User: A binder has to pay for stripping water from every charged or polar group it covers. How does it manage that on this LolA-like outer membrane lipoprotein chaperone, where the site mixes such groups with greasy ones?

The target sequence: MKIYITLFFIFTQLFAQIEINSFKSEFIQTIKDSSKKNISYYGKIYFRKPLKILWRYEKPIKKDIYIIGEKVVIVEPELEQVTISKYSDVNNIINILKGAQKITKNLYKAKYNDQKFLIYLDNEGNLKKIKFKDRFEKDVEILFLNPKQNIDIEDNIFEIVIDPSFDIIYN

The starting design, a 72-residue minibinder: MRRRRRRSSDSPRDRLFRRFVRKMRVLIRYFEIYKFSGGPLSFPDEGFDPTENPIQKFRRVVEEYLEELKKL

Reply: In general, by giving polar groups new partners and fitting nonpolar surfaces together. This binder meets the site with two helices and the loop between them. The structures and binding effects discussed here are all computed, with no experimental measurement behind them. Each candidate is made by editing the template, meaning the best binder so far.

User: Binder E64, in helix 2, sits near the like charge of target D167. Compared with the template, does E64S improve binding?

Reply: No, predicted binding is on a par, so the template stays. The serine hydrogen-bonds to target D167, but the pose shifts and binder E52 approaches target E76. One repulsion may simply replace another.

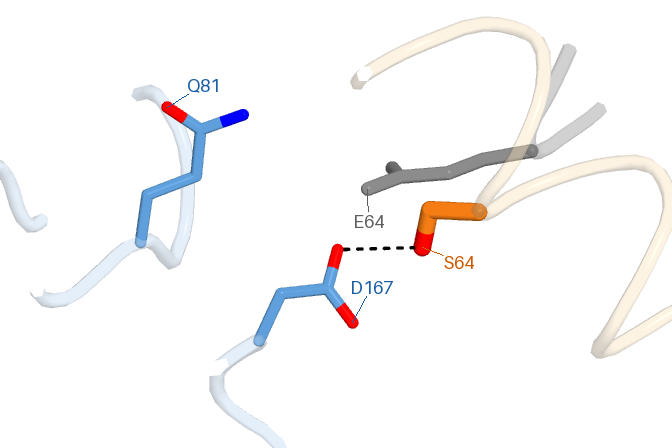
E64S beside target Q81 and D167, with the old side chain gray, the new one orange and target residues blue. Throughout, dashed lines are the polar contacts of just the one model drawn; the text counts only contacts that most of the models share.

User: In helix 1, binder R29 bonds to target E78 and the P60 backbone, while binder Y30 rests on target I61 and L79 and hydrogen-bonds to E78. Binder P44 has no steady partner. Briefly: R29K/Y30F/P44S and binding?

Reply: The edits are predicted to impair it and are dropped. Lysine keeps the arginine's bonds and serine finds no partner, while phenylalanine keeps the packing but cannot bond to target E78. The missing hydroxyl is a plausible cause, though it is not isolated.

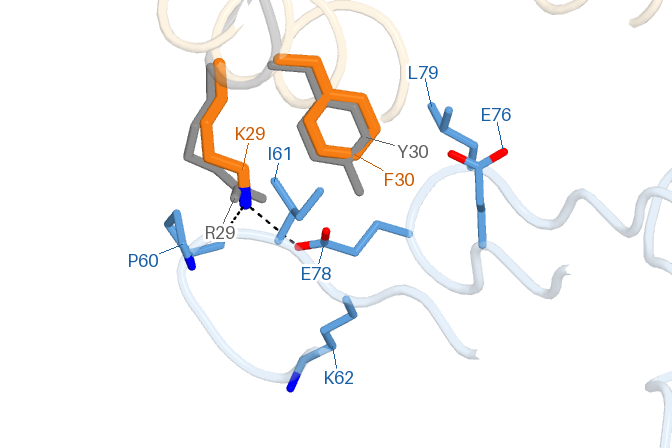
Y30F and R29K near target P60, I61, E78 and L79.

User: Binder R19 and D45 form salt bridges with target E80 and R135, respectively. Binder G38 grazes target K138, and binder F43 nestles among target residues including W55, Y57 and F132. Is R19K/G38N/F43Y/D45N bad news for binding?

Reply: No, the prediction is neutral, and the template stands. In a shifted pose, the tyrosine makes little contact, but binder N45 takes over against target W55 and Y57. Binder K19 pairs with target D167, and binder N38 bonds to target S35. Gains and losses may cancel.

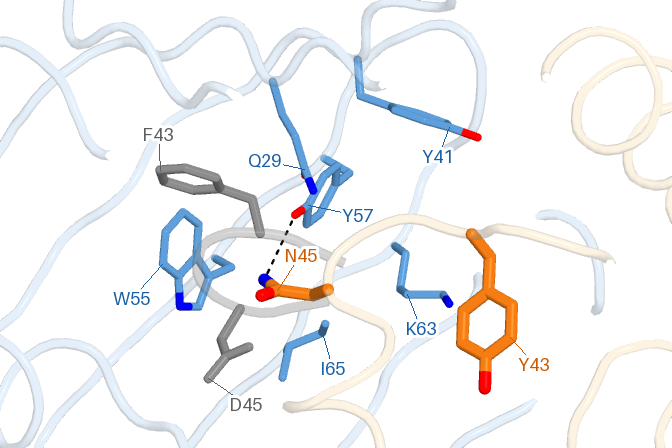
F43Y and D45N near target Y41, W55 and Y57, with the old binder laid onto the new pose.

User: Binder K23 contacts target L79 and E80, binder F43 has its aromatic neighbors, and binder P50 brushes target N171. Binder R60 pairs with target D167 and leans on I169. Does K23L/F43P/P50A/R60Y bind better than the template?

Reply: No, modelled binding is about level, and nothing is carried forward. Leucine, proline and tyrosine lie against target L79, V90 and I169, respectively, while alanine still brushes target N171. A new salt bridge from binder E52 to target K63 may help offset the lost contacts.

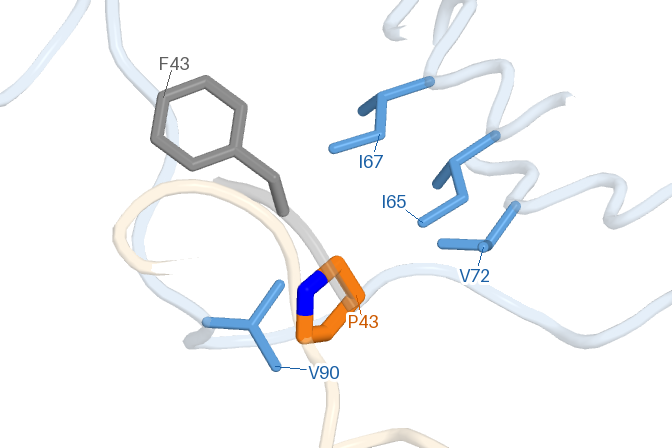
F43P near target I65, I67 and V90, with the old binder laid onto the new pose.

User: Binder K57, in helix 2, makes a salt bridge with target E76. In short: K57V and binding?

Reply: It severely impairs predicted binding and is dropped. No reliable pose emerges, so there are no new contacts to describe. Valine is short and uncharged, which suggests that reaching target E76 with a positive charge helps seat the binder.

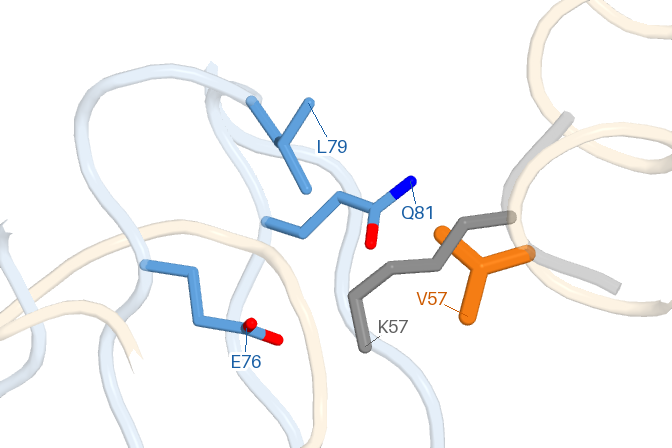
K57V laid onto the earlier design's pose, near target E76, L79 and Q81.

User: Binder F36 lies against target K37, and binder L41 against target Y41. Binder Y34 and P44 lack steady partners. Is Y34N/F36D/L41D/P44I bad news?

Reply: No, good news: predicted binding rises, and this becomes the template. Binder N34 hydrogen-bonds to target Y41, and binder D36 pairs with target K37 while its backbone bonds to target K138. Binder I44 meets target I65, and binder D41 only skims target Y57. Matching charge with charge and grease with grease probably helps, but no single edit can take the credit.

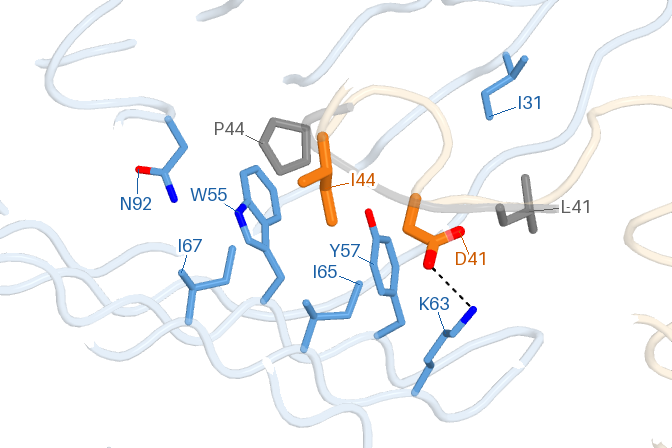
P44I and L41D near target W55, Y57, I65 and I67.

User: Binder F43 now sits against target W55 and F132. Does F43Y alone improve on the template?

Reply: No, predicted binding declines sharply, so phenylalanine stays. The pose shifts and the tyrosine holds no steady contact, perhaps because its hydroxyl is costly to bury among nonpolar rings. The earlier neutral candidate containing F43Y had a different loop and companion edits that may have compensated.

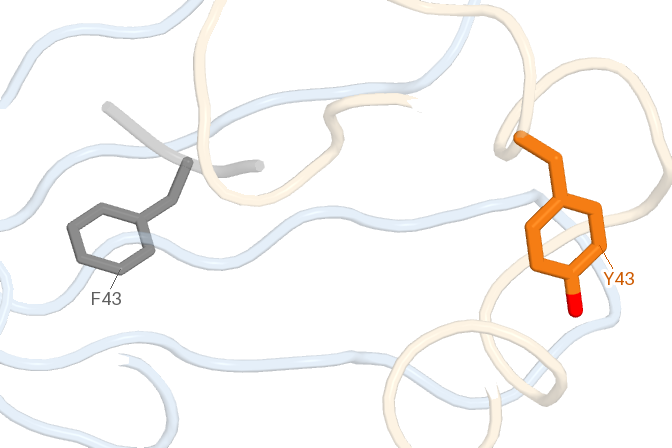
F43Y with the old binder laid onto the new pose and no target residue close enough to draw.

User: Binder K23 touches target L79 and pairs with E80, and binder Y30 contacts target I61, K62 and E78. Binder E46 grazes target R135, while binder P50 meets target I74, T83, S85 and N171. Briefly: K23Y/Y30I/E46I/P50L and binding?

Reply: The set greatly impairs it in the prediction and is discarded. The binder sits differently, with its I46 against target W55, Y57 and I142, and its L50 against target I67 and V90. Binder positions 23 and 30 lose their bonds to target E80 and E78, and the new greasy contacts apparently cannot compensate.

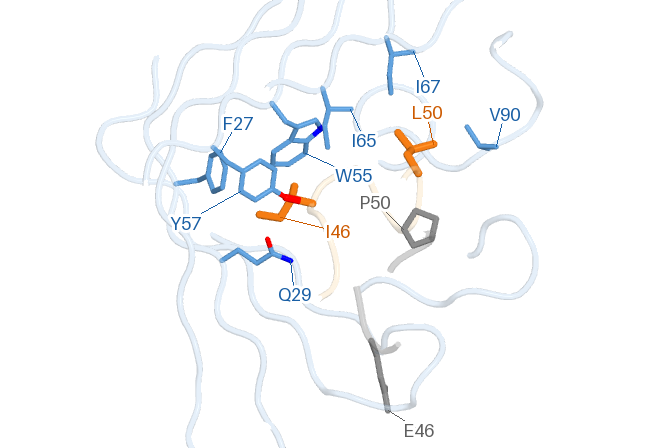
E46I and P50L near target W55, Y57, I67 and V90, with the old binder laid onto the new pose.

User: Binder E64 remains close to target D167. Is E64D bad news for binding?

Reply: No, it is neutral news in the prediction, and the template is unchanged. Aspartate is shorter but still puts a negative charge near target D167, so any repulsion presumably persists.

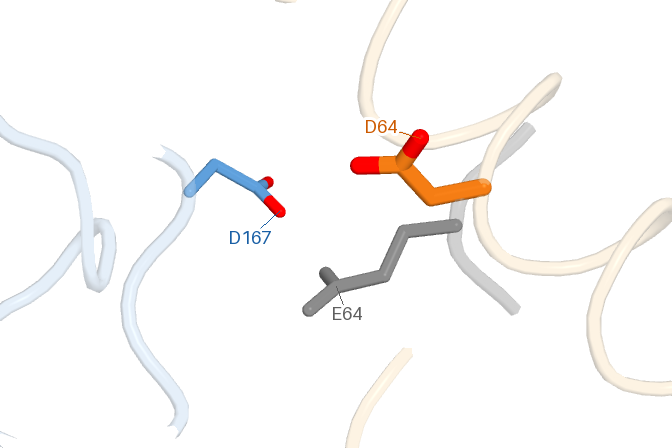
E64D beside target D167.

User: Binder K23, D36 and K57 form salt bridges with target E80, K37 and E76, respectively, and binder Y30 bonds to target E78. Does K23A/Y30E/D36L/K57R improve on the template?

Reply: No, computed binding falls steeply, and the edits are dropped. With no dependable pose, contacts cannot explain the result. Removing two charged partners and placing an acid near target E78 could both hurt, and the arginine's own effect is unknown.

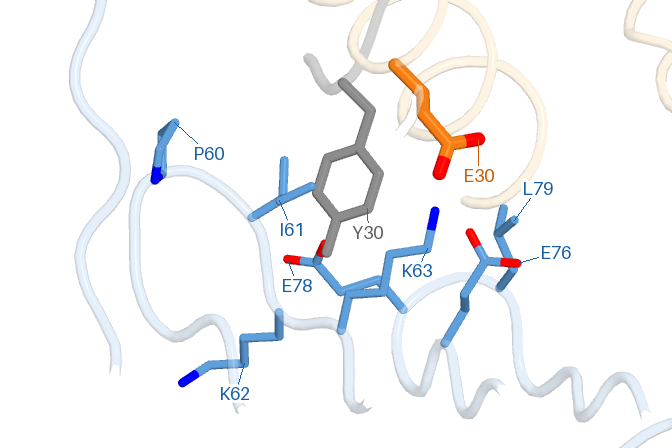
Y30E near target I61, K62, E76 and E78.

User: Binder R22 and K23 both pair with target E80, and binder K23 and L27 lean on target L79. R22F/K23L/L27A and binding?

Reply: Impaired, and heavily, according to the prediction, so the template stays. Again the binder has no trustworthy placement. Losing both salt bridges and trimming the leucine may loosen helix 1, although K23L did appear in an earlier neutral candidate.

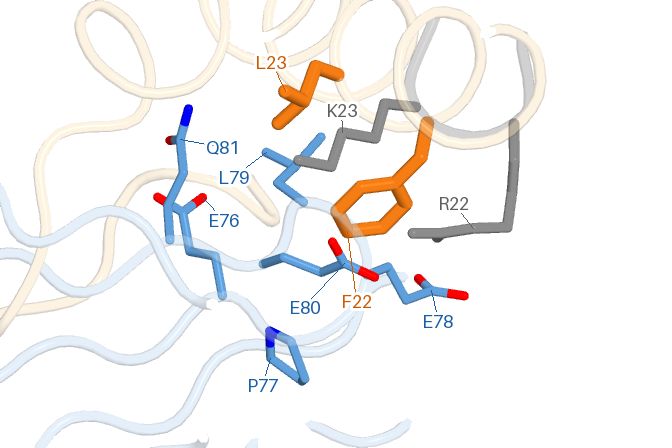
R22F and K23L laid onto the earlier design's pose, near target E78, L79 and E80.

User: Binder I33, in helix 1, fits against target I39, P60 and I61. Frankly, is I33M bad news?

Reply: Yes, predicted binding suffers badly, and isoleucine is kept. Methionine still touches target P60 and I61 but loses I39 as the pose shifts. Both side chains are nonpolar, so the compact, branched shape probably matters.

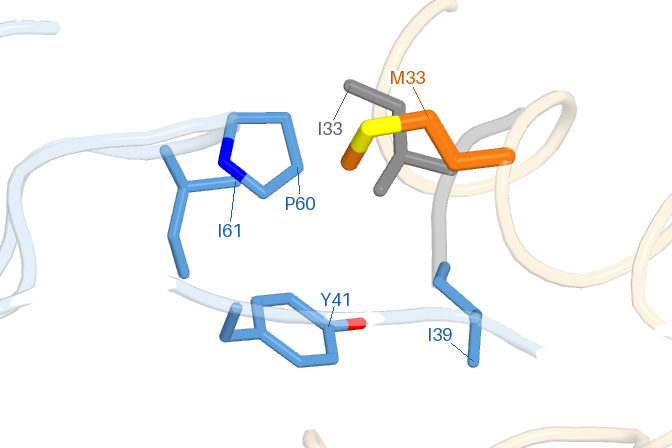
I33M among target I39, Y41, P60 and I61.

User: Binder D41, in the loop, only skims target Y57. Does D41N bind better than the template?

Reply: Yes, predicted binding improves, and this is the new template. The asparagine lies against target F132 and its backbone bonds to target Q29, while binder S42 gains contact with target Y57. A neutral amide is likely cheaper to bury here than a carboxylate of similar size.

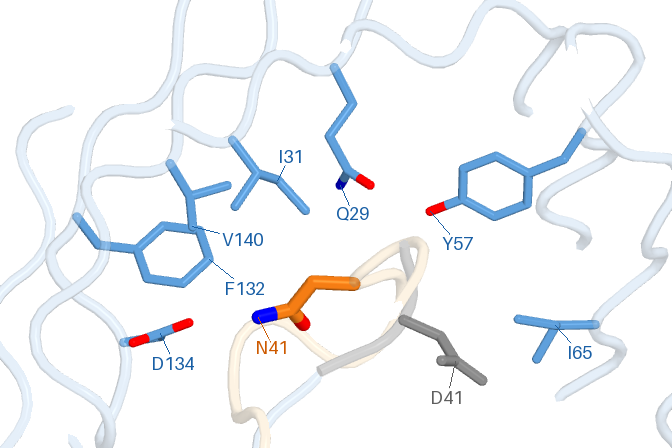
D41N near target Q29, Y57 and F132.

User: In this template, binder F43 rests on target I67. Briefly: F43S and binding?

Reply: It strongly impairs modelled binding and is not kept. The binder adopts a different pose, with the serine just brushing target F136. A small polar side chain probably cannot replace the ring as a nonpolar anchor.

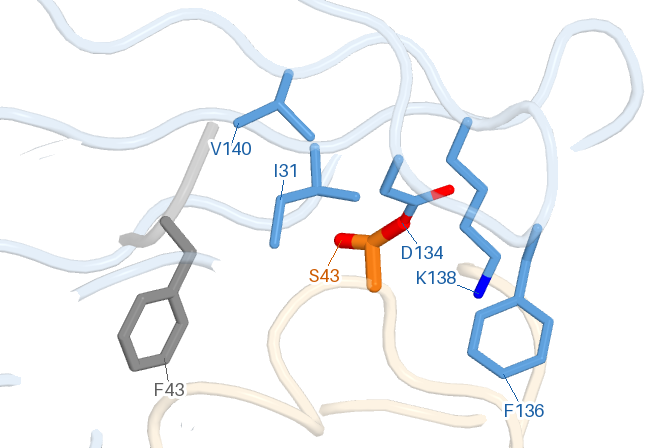
F43S near target D134, F136 and K138, with the old binder laid onto the new pose.

User: Binder L27 touches target L79, and binder Y30 contacts target I61, E78 and the K62 backbone. Binder E46 lies against target F136 and the like-charged D134. Is L27I/Y30Q/E46K bad news for binding?

Reply: No, good news: computed binding rises, and the edits are carried forward. Isoleucine keeps the contact with target L79, and glutamine keeps both the packing on target I61 and the hydrogen bond to E78. Lysine bonds to the backbone of target S88 and lies along target D89, V90 and N113. Relieving repulsion may contribute, though the edits are not separated.

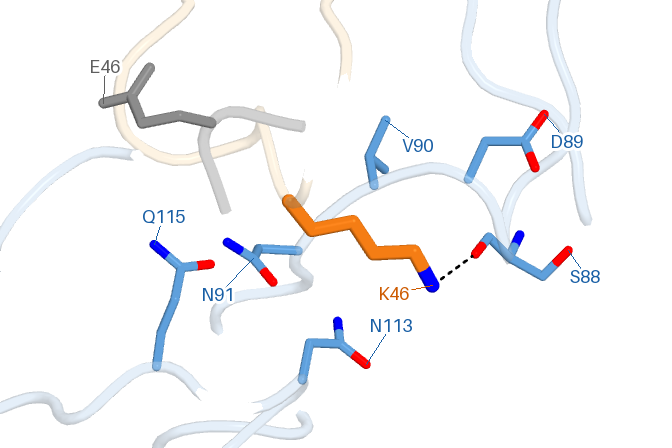
E46K near target S88, D89, V90 and N113, with the old binder laid onto the new pose.

User: Which design is best overall, and what does this target want?

Reply: That candidate is best, with predicted binding far better than the start and a confidently modelled interface. It carries L27I/Y30Q/Y34N/F36D/L41N/P44I/E46K.

Its sequence: MRRRRRRSSDSPRDRLFRRFVRKMRVIIRQFEINKDSGGPNSFIDKGFDPTENPIQKFRRVVEEYLEELKKL

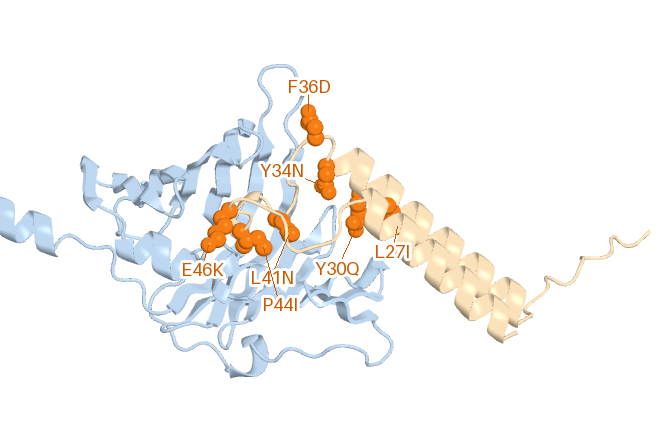
The whole final complex, with the target pale blue, the binder pale orange and side chains that differ from the start as orange spheres.

On the helices, the predictions favor positive charges facing the target's acids: binder R19, R22 and K23 at target E80, and especially binder K57 at target E76. Nonpolar binder V26 and I27 cover target L79, and branched binder I33 fits against target Y41, P60 and I61. Binder position 30 appears to suit a neutral hydrogen-bond donor to target E78, such as tyrosine or glutamine, and binder N34 offers an amide to target Y41.

In the loop, they favor phenylalanine at binder position 43, which ends up among nonpolar target residues including W55, I93, F117 and F132. Beside it, binder I44 covers target I65 and V90. Binder position 41 prefers asparagine to aspartate, and in the final model it bonds to target K63. Binder D36 pairs with target K36 and K138, binder D45 pairs with target R135, and binder K46 lies by target D89. Binder position 64 seems indifferent to the edits tried.

The predictions argue against tyrosine or serine at binder position 43 in this loop, methionine at 33, and trading the helices' salt bridges wholesale for nonpolar side chains.